# Substitutions in a nanobody designed against an Aeromonas STAS-like domain-containing protein

The target was a STAS-like domain-containing protein from Aeromonas, or possibly one domain of it: MKKKIAISELIGRNAISMASGNKLYNEMKYLINEDIHLVIDFTGVEYYASPFFNSSFGLLLKDISIERLKSHVTIDAMNDTGRSLLNLVIDNAITFYKNKDTITKIISDHQE

The starting nanobody, numbered sequentially along its chain: EVQLVESGGGLVQAGGSLRLSCVASGITFFIPTMAWYRQPPGNERDWVATILLSRTKYADSVKGRFTVSRDNAKNTLYLQMNSLEPEDTATYYCWDKDEKIWGQGTLVTVSS

The predicted pose of the binder on its target:
């Protein structure tokens, strides 16, 4: 089952604050725990900042593995700034929550 | 639909350098596991390097000479090839492990 989250409807045009990030976090946490695939639509979002991503995707990785995140989330309409910040936040969160063994396994999964 | 297009191949003299690019269109994963492979003429396709976020792994034959990187904002995968040798001659392919899609390849020829 898929469900769409329209970010502009949830938080408006600015994906910059911790409070806005927490709103998205709460939606994602509930739906992923219900094994629902999320399409997160950033249409209409103009500004991005790390506090938003740290308090949403970053915080989610405290309890959800990167594999589960990749299998349950699709991102749509995010601009270049948002993609750059999101990837940085996820990379840092994996290190912070000690998910690096999982990453090492993924990049080593091929015959030499 | 996701497609991968490699570019930057060509003829280079031994000891030279070349930078390959792989541009992804129709991206569905925001944190893809990407790899470079190469197929020497008349041989099987060999693994070269893999990247996920900031994590990289290299085949022993290219360590210290090749660097894989990704521009997350532009969804572009790079392979910087230094100190090229005639045995590096091959068609180079990018691989998206999550989508299970190959690019069309770009030919690198290293002359003596």
């Amino acid at each position: 089952m898929k469900k769409k989250i329209a970010i502009s409807e949830l938080i408006g045009r600015n994906a910059i604050s911790m409070a806005s990030g927490n709103k998205l976090y709460n939606e994602m946490k509930y739906l992923i725990n219900e094994d629902i695939h999320l399409v997160i639509d950033f249409t209409g979002v103009e500004y991005y900042a790390s506090p938003f991503f740290n308090s949403s995707f970053g915080l989610l990785l405290k309890d959800i593995s990167i594999e589960r995140l990749k299998s349950h989330v699709t991102i749509d309409a995010m601009n270049d700034t948002g993609r750059s910040l999101l990837n940085l936040v996820i990379d840092n969160a994996i290190t912070f929550y000690k998910n690096k063994d999982t990453i090492t396994k993924i990049i080593s999964d091929h015959q030499e | 639909e996701v497609q991968l297009v490699e570019s930057g191949g060509g003829l280079v003299q031994a000891g030279g350098s070349l930078r390959l690019s792989c541009v992804a269109s129709g991206i569905t994963f925001f944190i893809p596991t990407m790899a470079w492979y190469r197929q020497p003429p008349g041989n099987e396709r060999d693994w070269v390097a893999t990247i996920l976020l900031s994590r990289t792994k290299y085949a022993d034959s290219v360590k210290g000479r090749f660097t894989v990187s990704r521009d997350n904002a532009k969804n572009t995968l790079y392979l910087q090839m230094n100190s090229l040798e005639p045995e590096d001659t091959a068609t180079y392919y990018c691989w998206d492990k999550d989508e299970k899609i190959w690019g069309q390849g770009t030919l690198v020829t290293v002359s003596s």

All structures and binding effects here were computed, and would need experiments to confirm them.

## 1. I31S

Checked in silico, I31S looked like a downgrade. The binder's Ile31, in CDR1, had rested against target Ile66, Lys70 and Ile90, with a backbone hydrogen bond to Lys70. The serine variant could not be placed reliably, so its contacts were unknown. A small polar side chain probably covered this largely nonpolar patch poorly. The starting sequence remained the working design.

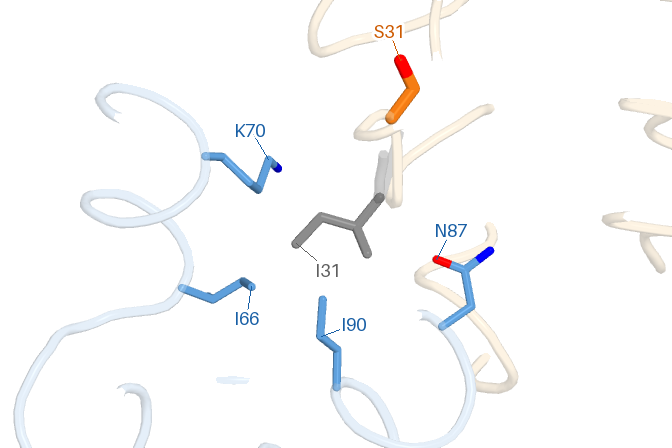
I31S near target Ile66, Lys70, Asn87 and Ile90, with the old side chain gray, the new one orange and target residues blue. Here and below, any dashes link polar atoms that lie close in one sampled model; the discussion ignores those that don't recur across predictions.

## 2. L53I

Put simply, L53I was predicted to make the binder hold less tightly. Leu53 in CDR2 had touched target Asn87 and Asp91, whereas isoleucine touched only Asp91. These isomers are similarly hydrophobic, but isoleucine branches closer to the backbone, which may have cost it the reach to Asn87. Leucine stayed.

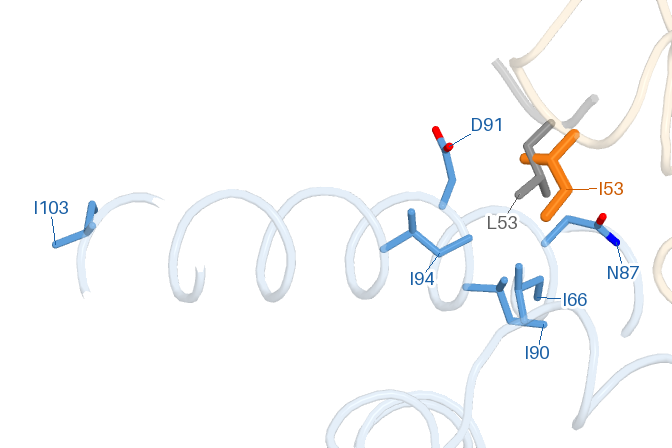
L53I among target Ile66, Asn87, Ile90, Asp91 and Ile94.

## 3. T50I

The T50I variant was expected to bind about as well as the working design. At this CDR2 position, isoleucine kept threonine's contact with target Ile107 and added His110. Elsewhere, binder Lys57 stopped resting against target Ser108, and binder Lys97 lost its salt bridge to target Asp109. Gains and losses may have cancelled, and the substitution was not kept.

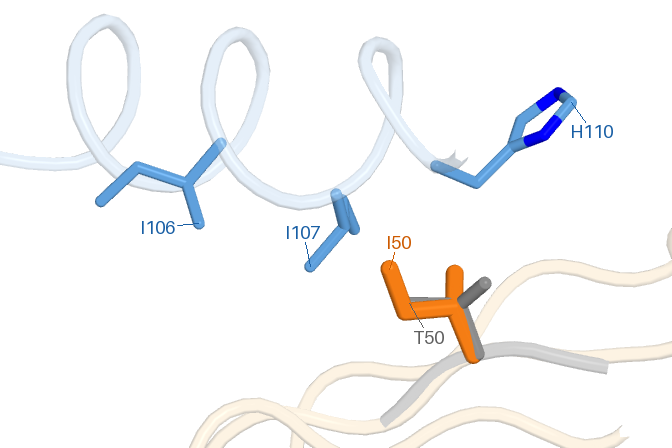
T50I beside target Ile106, Ile107 and His110.

## 4. T56V

The predicted effect of T56V was neither stronger nor weaker binding. Thr56 in CDR2 only grazed target Ile107, and valine did the same. Exchanging a hydroxyl for a methyl group preserves the shape, and with so little contact the change in polarity probably had little to act on. Threonine was retained.

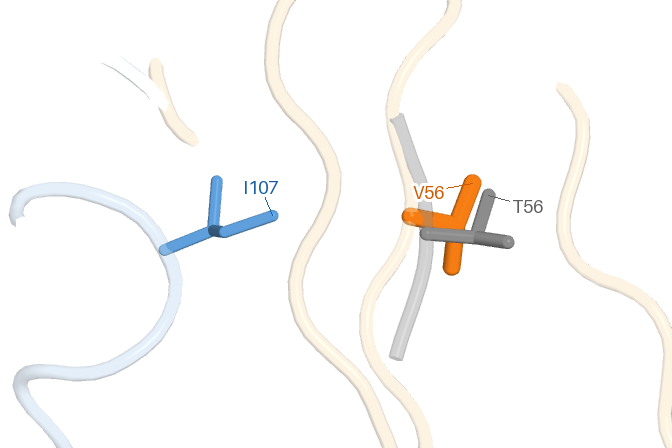
T56V near target Ile107.

## 5. I31R

Predicted binding strength for I31R was far lower than for the working design. No trustworthy arrangement of the complex emerged to compare with isoleucine's contacts at target Ile66, Lys70 and Ile90. Arginine would bring a long, positively charged side chain toward nonpolar residues and another positive charge. Together with the serine result, this suggested that the site preferred a compact hydrophobic residue, and Ile31 stayed.

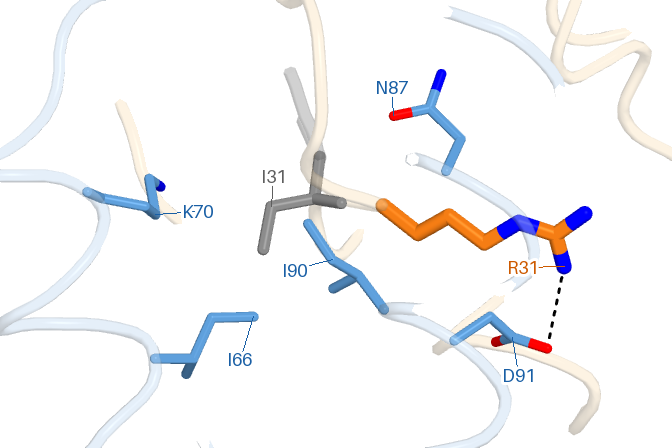
I31R near target Ile66, Lys70, Asn87, Ile90 and Asp91.

## 6. K57T

In silico, K57T looked like a wash. Lys57 in the binder's CDR2 had lain against target Ser108 and hydrogen-bonded to it, while the shorter threonine touched target Ile107 instead. Either the new nonpolar contact made up for the lost bond or neither mattered much. The working design kept lysine.

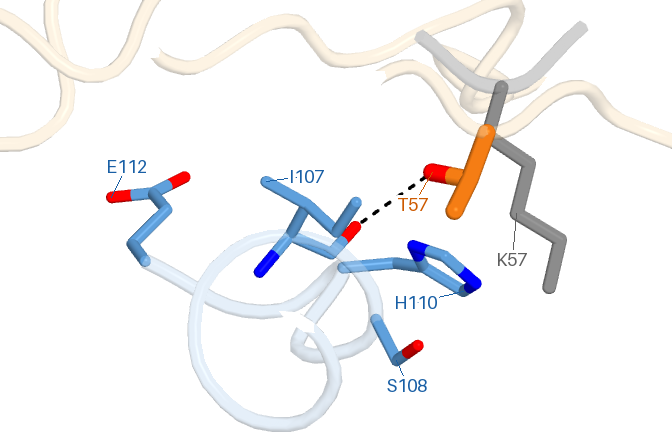
K57T near target Ile107, Ser108, His110 and Glu112.

## 7. R55Y

R55Y was predicted to make the binder stick more tightly. Arg55 in CDR2 had formed a salt bridge with target Asp91, a hydrogen bond with Thr95 and a contact with Ile103. Tyrosine gave up both polar interactions and settled against target Ile94, Lys100 and Ile103.

Surface salt bridges often contribute less than one might expect, because both charges are already well accommodated by water. Covering the isoleucines with an aromatic ring was plausibly worth more. R55Y entered the working design.

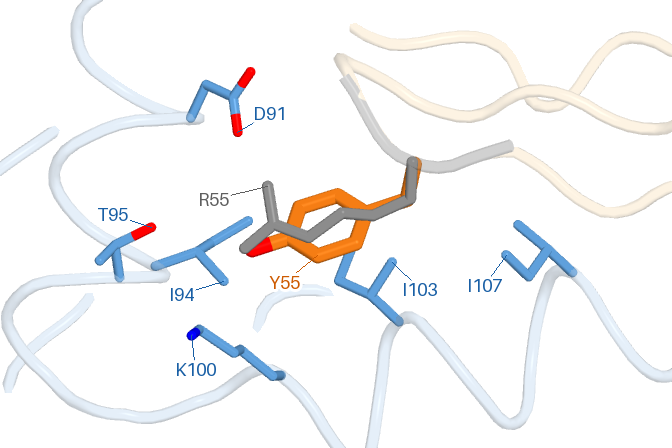
R55Y among target Asp91, Ile94, Thr95, Lys100 and Ile103.

## 8. F29Y

The F29Y variant was expected to be about as able to bind as the working design. In this background, Phe29 in CDR1 made only glancing contact with target Arg83, and tyrosine merely brushed target Lys70. Neither ring was well engaged, so the added hydroxyl probably had little to gain or disturb. Phenylalanine stayed.

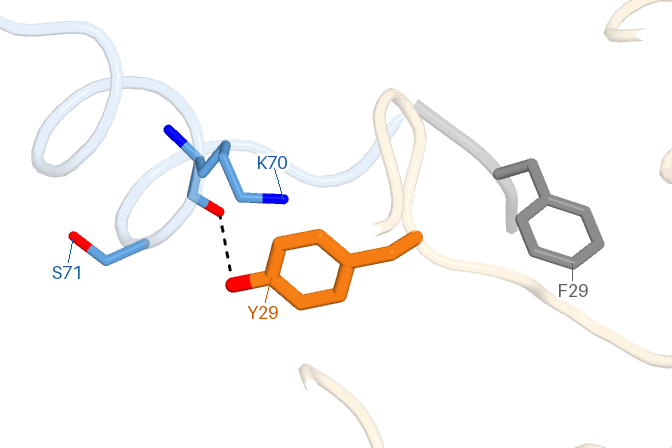
F29Y near target Lys70 and Ser71.

## 9. L53Y

The predicted effect of L53Y was stronger binding. In the working design, Leu53 touched target Asn87, Ile90 and Asp91. Tyrosine kept all three, extended to Ile66 and Ile94, and formed a hydrogen bond with Asn87. Its broad ring and polar tip seemed well matched to a site mixing isoleucines with polar residues.

CDR1 contacts changed too. Binder Ile31 no longer lay against target Ile66, Lys70 and Ile90, while binder Phe29 came to rest against target Met78 and Arg83, and the backbone of binder Thr28 bonded to Arg83. The benefit may therefore have come from both loops. L53Y was carried forward alongside R55Y.

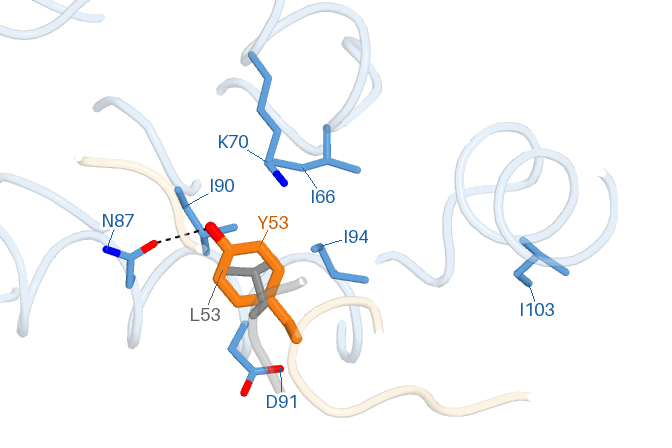
L53Y among target Ile66, Asn87, Ile90, Asp91 and Ile94.

## 10. S54N

Modelled binding strength for S54N fell far below that of the working design. Ser54 in CDR2 had hydrogen-bonded to target Asp91 through both its backbone and its side chain. Asparagine still touched Asp91 and bonded through its side chain, but the backbone bond disappeared. Serine's small size probably let the loop approach closely enough for both, and it was retained.

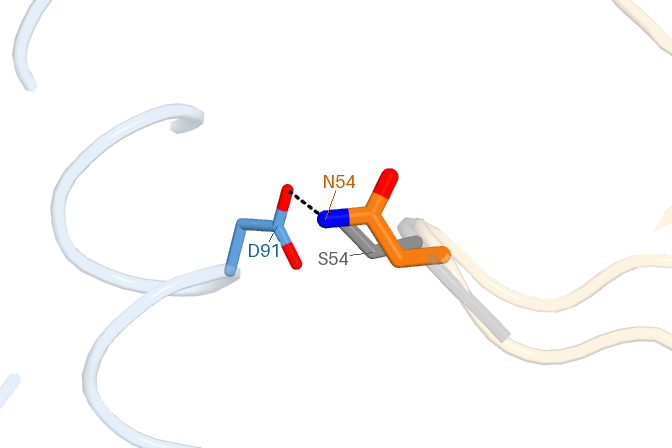
S54N beside target Asp91.

## 11. D98W

Tested computationally, D98W looked like a severe downgrade. Asp98 in CDR3 had sat against target Lys70 and formed a salt bridge with it. The tryptophan variant had no dependable placement on the target. It removed the complementary charge and added considerable bulk, and either could have been responsible. Aspartate stayed.

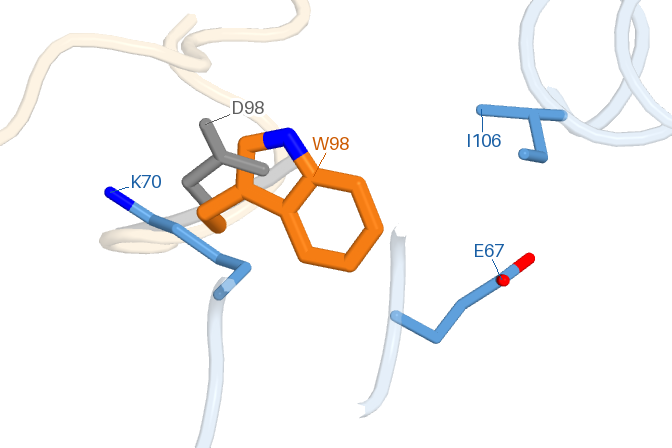
D98W near target Glu67, Lys70 and Ile106.

## 12. T28D

In short, T28D was predicted to tighten the binder's hold. At this CDR1 position, threonine and aspartate made the same backbone hydrogen bond to target Arg83. The new interaction lay elsewhere, a hydrogen bond from the binder's framework Asn75 to that arginine. A negative charge near Arg83 may also have helped, although no direct salt bridge appeared. T28D joined L53Y and R55Y in the working design.

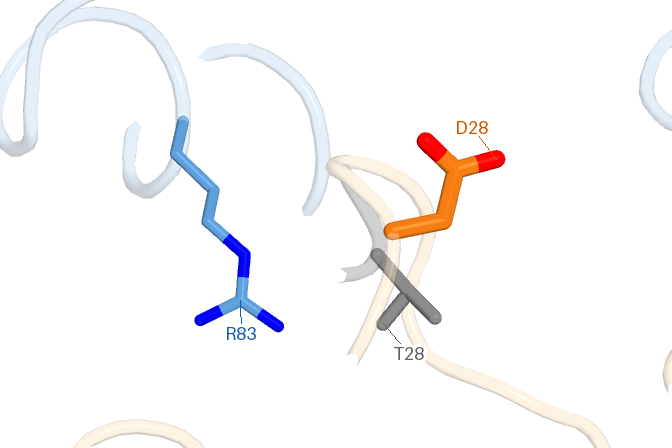
T28D beside target Arg83.

## 13. Y53V

The Y53V variant was expected to be far less able to bind. Valine touched only target Asp91, giving up tyrosine's contacts with Ile66, Asn87, Ile90 and Ile94 and its hydrogen bond to Asn87. CDR1 also lost backbone bonds, from Asp28 to target Arg83 and from Phe29 and Ile31 to target Asn87.

Binder Ile31 returned to target Ile66 and Lys70, and binder Tyr37 bonded to the backbone of target His110, but these gains apparently could not compensate. Like isoleucine earlier, valine seemed to lack the reach for this site. Tyr53 stayed.

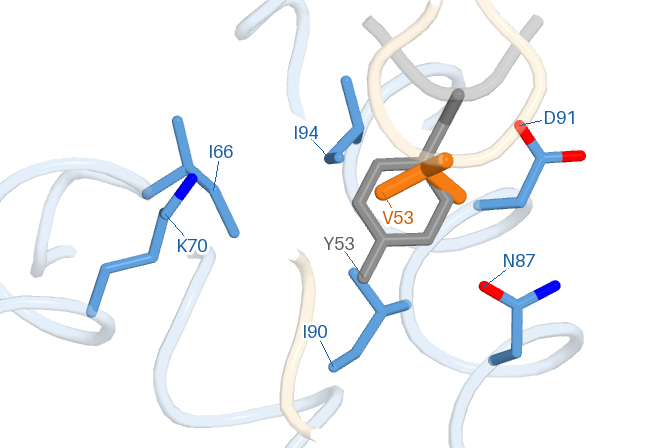
Y53V among target Ile66, Asn87, Ile90, Asp91 and Ile94.

## 14. F29Y

The computed effect of F29Y in the updated background was little change in binding. Binder Phe29 now lay against target Ile75, Met78 and Arg83, with backbone hydrogen bonds to Arg83 and Asn87. Tyrosine preserved these, touched target Asp76 and bonded to the backbone of Met78. Meanwhile, binder Thr33 lost its hydrogen bond to target Lys70, perhaps offsetting the gain. The working design kept phenylalanine.

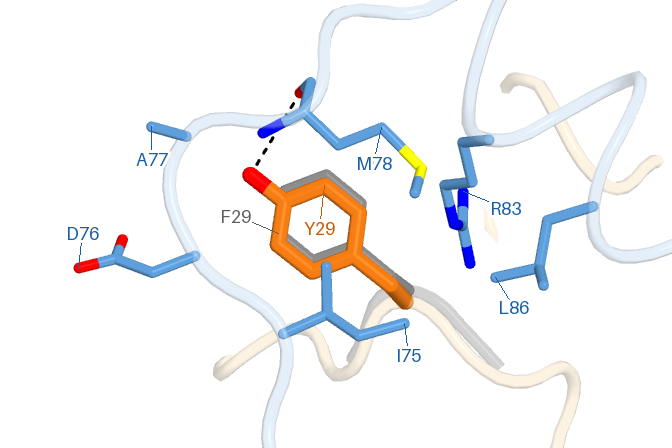
F29Y among target Ile75, Asp76, Met78 and Arg83.

## 15. S54P

Computed binding strength for S54P was far lower than for the working design, and the position of the variant on the target was uncertain. Proline has neither a backbone NH nor a hydroxyl, so it could not reproduce serine's hydrogen bonds to target Asp91. Its ring might also have distorted CDR2. As with asparagine, the result suggested that serine's paired bonds mattered, and Ser54 stayed.

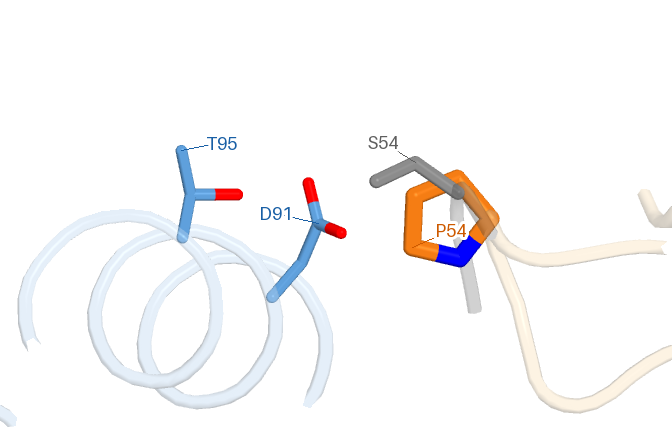
S54P near target Asp91 and Thr95.

## 16. F29L

Checked in silico, F29L looked like a step down. Leucine touched the same target residues as phenylalanine, Ile75, Met78 and Arg83, and kept the backbone bonds to Arg83 and Asn87. Binder Asn75 lost its hydrogen bond to Arg83, while binder Tyr37 gained one to the backbone of target His110. The contacts did not clearly explain the decline, though the tolerance of tyrosine suggested that a flat ring filled the site better. Phe29 was retained.

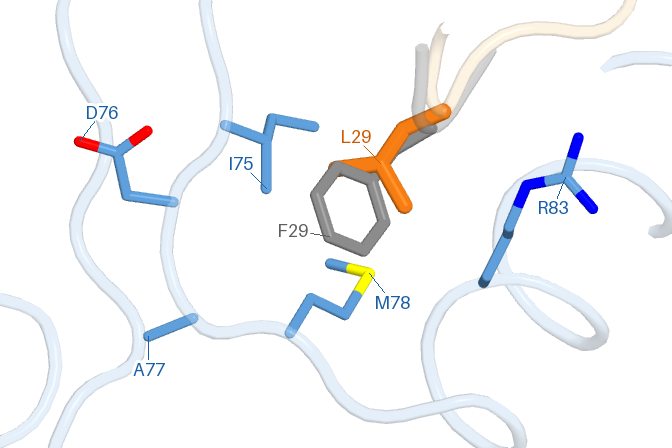
F29L among target Ile75, Asp76, Met78 and Arg83.

## 17. Y53N

Put simply, Y53N was predicted to loosen the binder's hold greatly. Asparagine touched and hydrogen-bonded to target Asp91 but abandoned Ile66, Asn87, Ile90 and Ile94. Binder Ser54 also lost its backbone bond to Asp91, binder Asn75 its bond to target Arg83, and binder Asp98 its close packing against target Lys70. A short polar side chain apparently could not replace the ring's coverage, so tyrosine stayed.

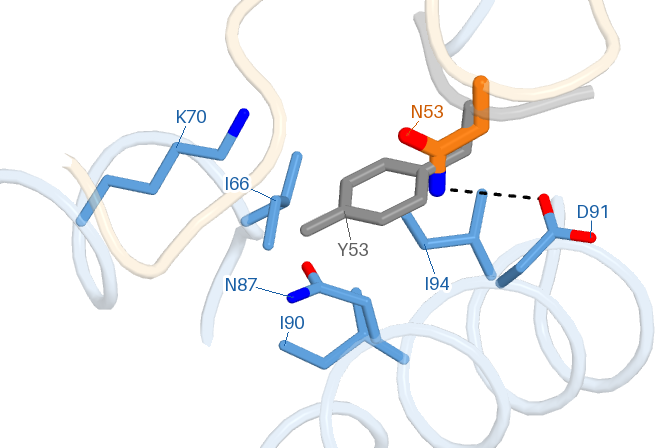
Y53N among target Ile66, Asn87, Ile90, Asp91 and Ile94.

## The resulting design

The best design overall carried T28D+L53Y+R55Y. It was predicted to bind far better than the starting nanobody, and its interface was modelled with confidence.

Its sequence was: EVQLVESGGGLVQAGGSLRLSCVASGIDFFIPTMAWYRQPPGNERDWVATILYSYTKYADSVKGRFTVSRDNAKNTLYLQMNSLEPEDTATYYCWDKDEKIWGQGTLVTVSS

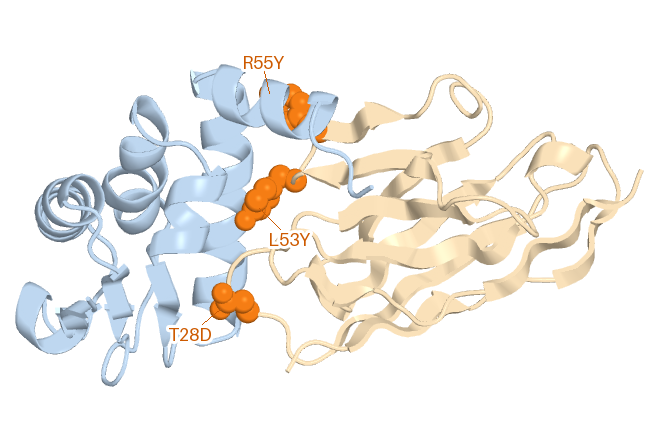
The whole final complex, with the target pale blue, the binder pale orange and side chains that differ from the start as orange spheres.

## What this target wants from a binder

The predictions favored aromatic coverage of the target's helical, isoleucine-rich surface. Tyrosine at binder position 53 spanned target Ile66, Ile90 and Ile94 while bonding to Asn87, and tyrosine at 55 covered Ile94 and Ile103. Between them, serine at 54 was favored, bonding to target Asp91 through backbone and side chain.

In CDR1, the models favored phenylalanine or tyrosine at 29, against target Ile75, Met78 and Arg83, and isoleucine at 31, although the latter was only tested before its contacts shifted. Binder Phe30 occupied a hydrophobic site including target Phe57, Leu69, Val73 and Leu86, but was never varied, so its importance was inferred from structure alone. Aspartate was favored at binder positions 28 and 98, near target Arg83 and Lys70 respectively.

The substitutions tried at binder positions 50, 56 and 57 made little predicted difference. The predictions argued against smaller side chains at 53, asparagine or proline at 54, leucine at 29, serine or arginine at 31, and tryptophan at 98.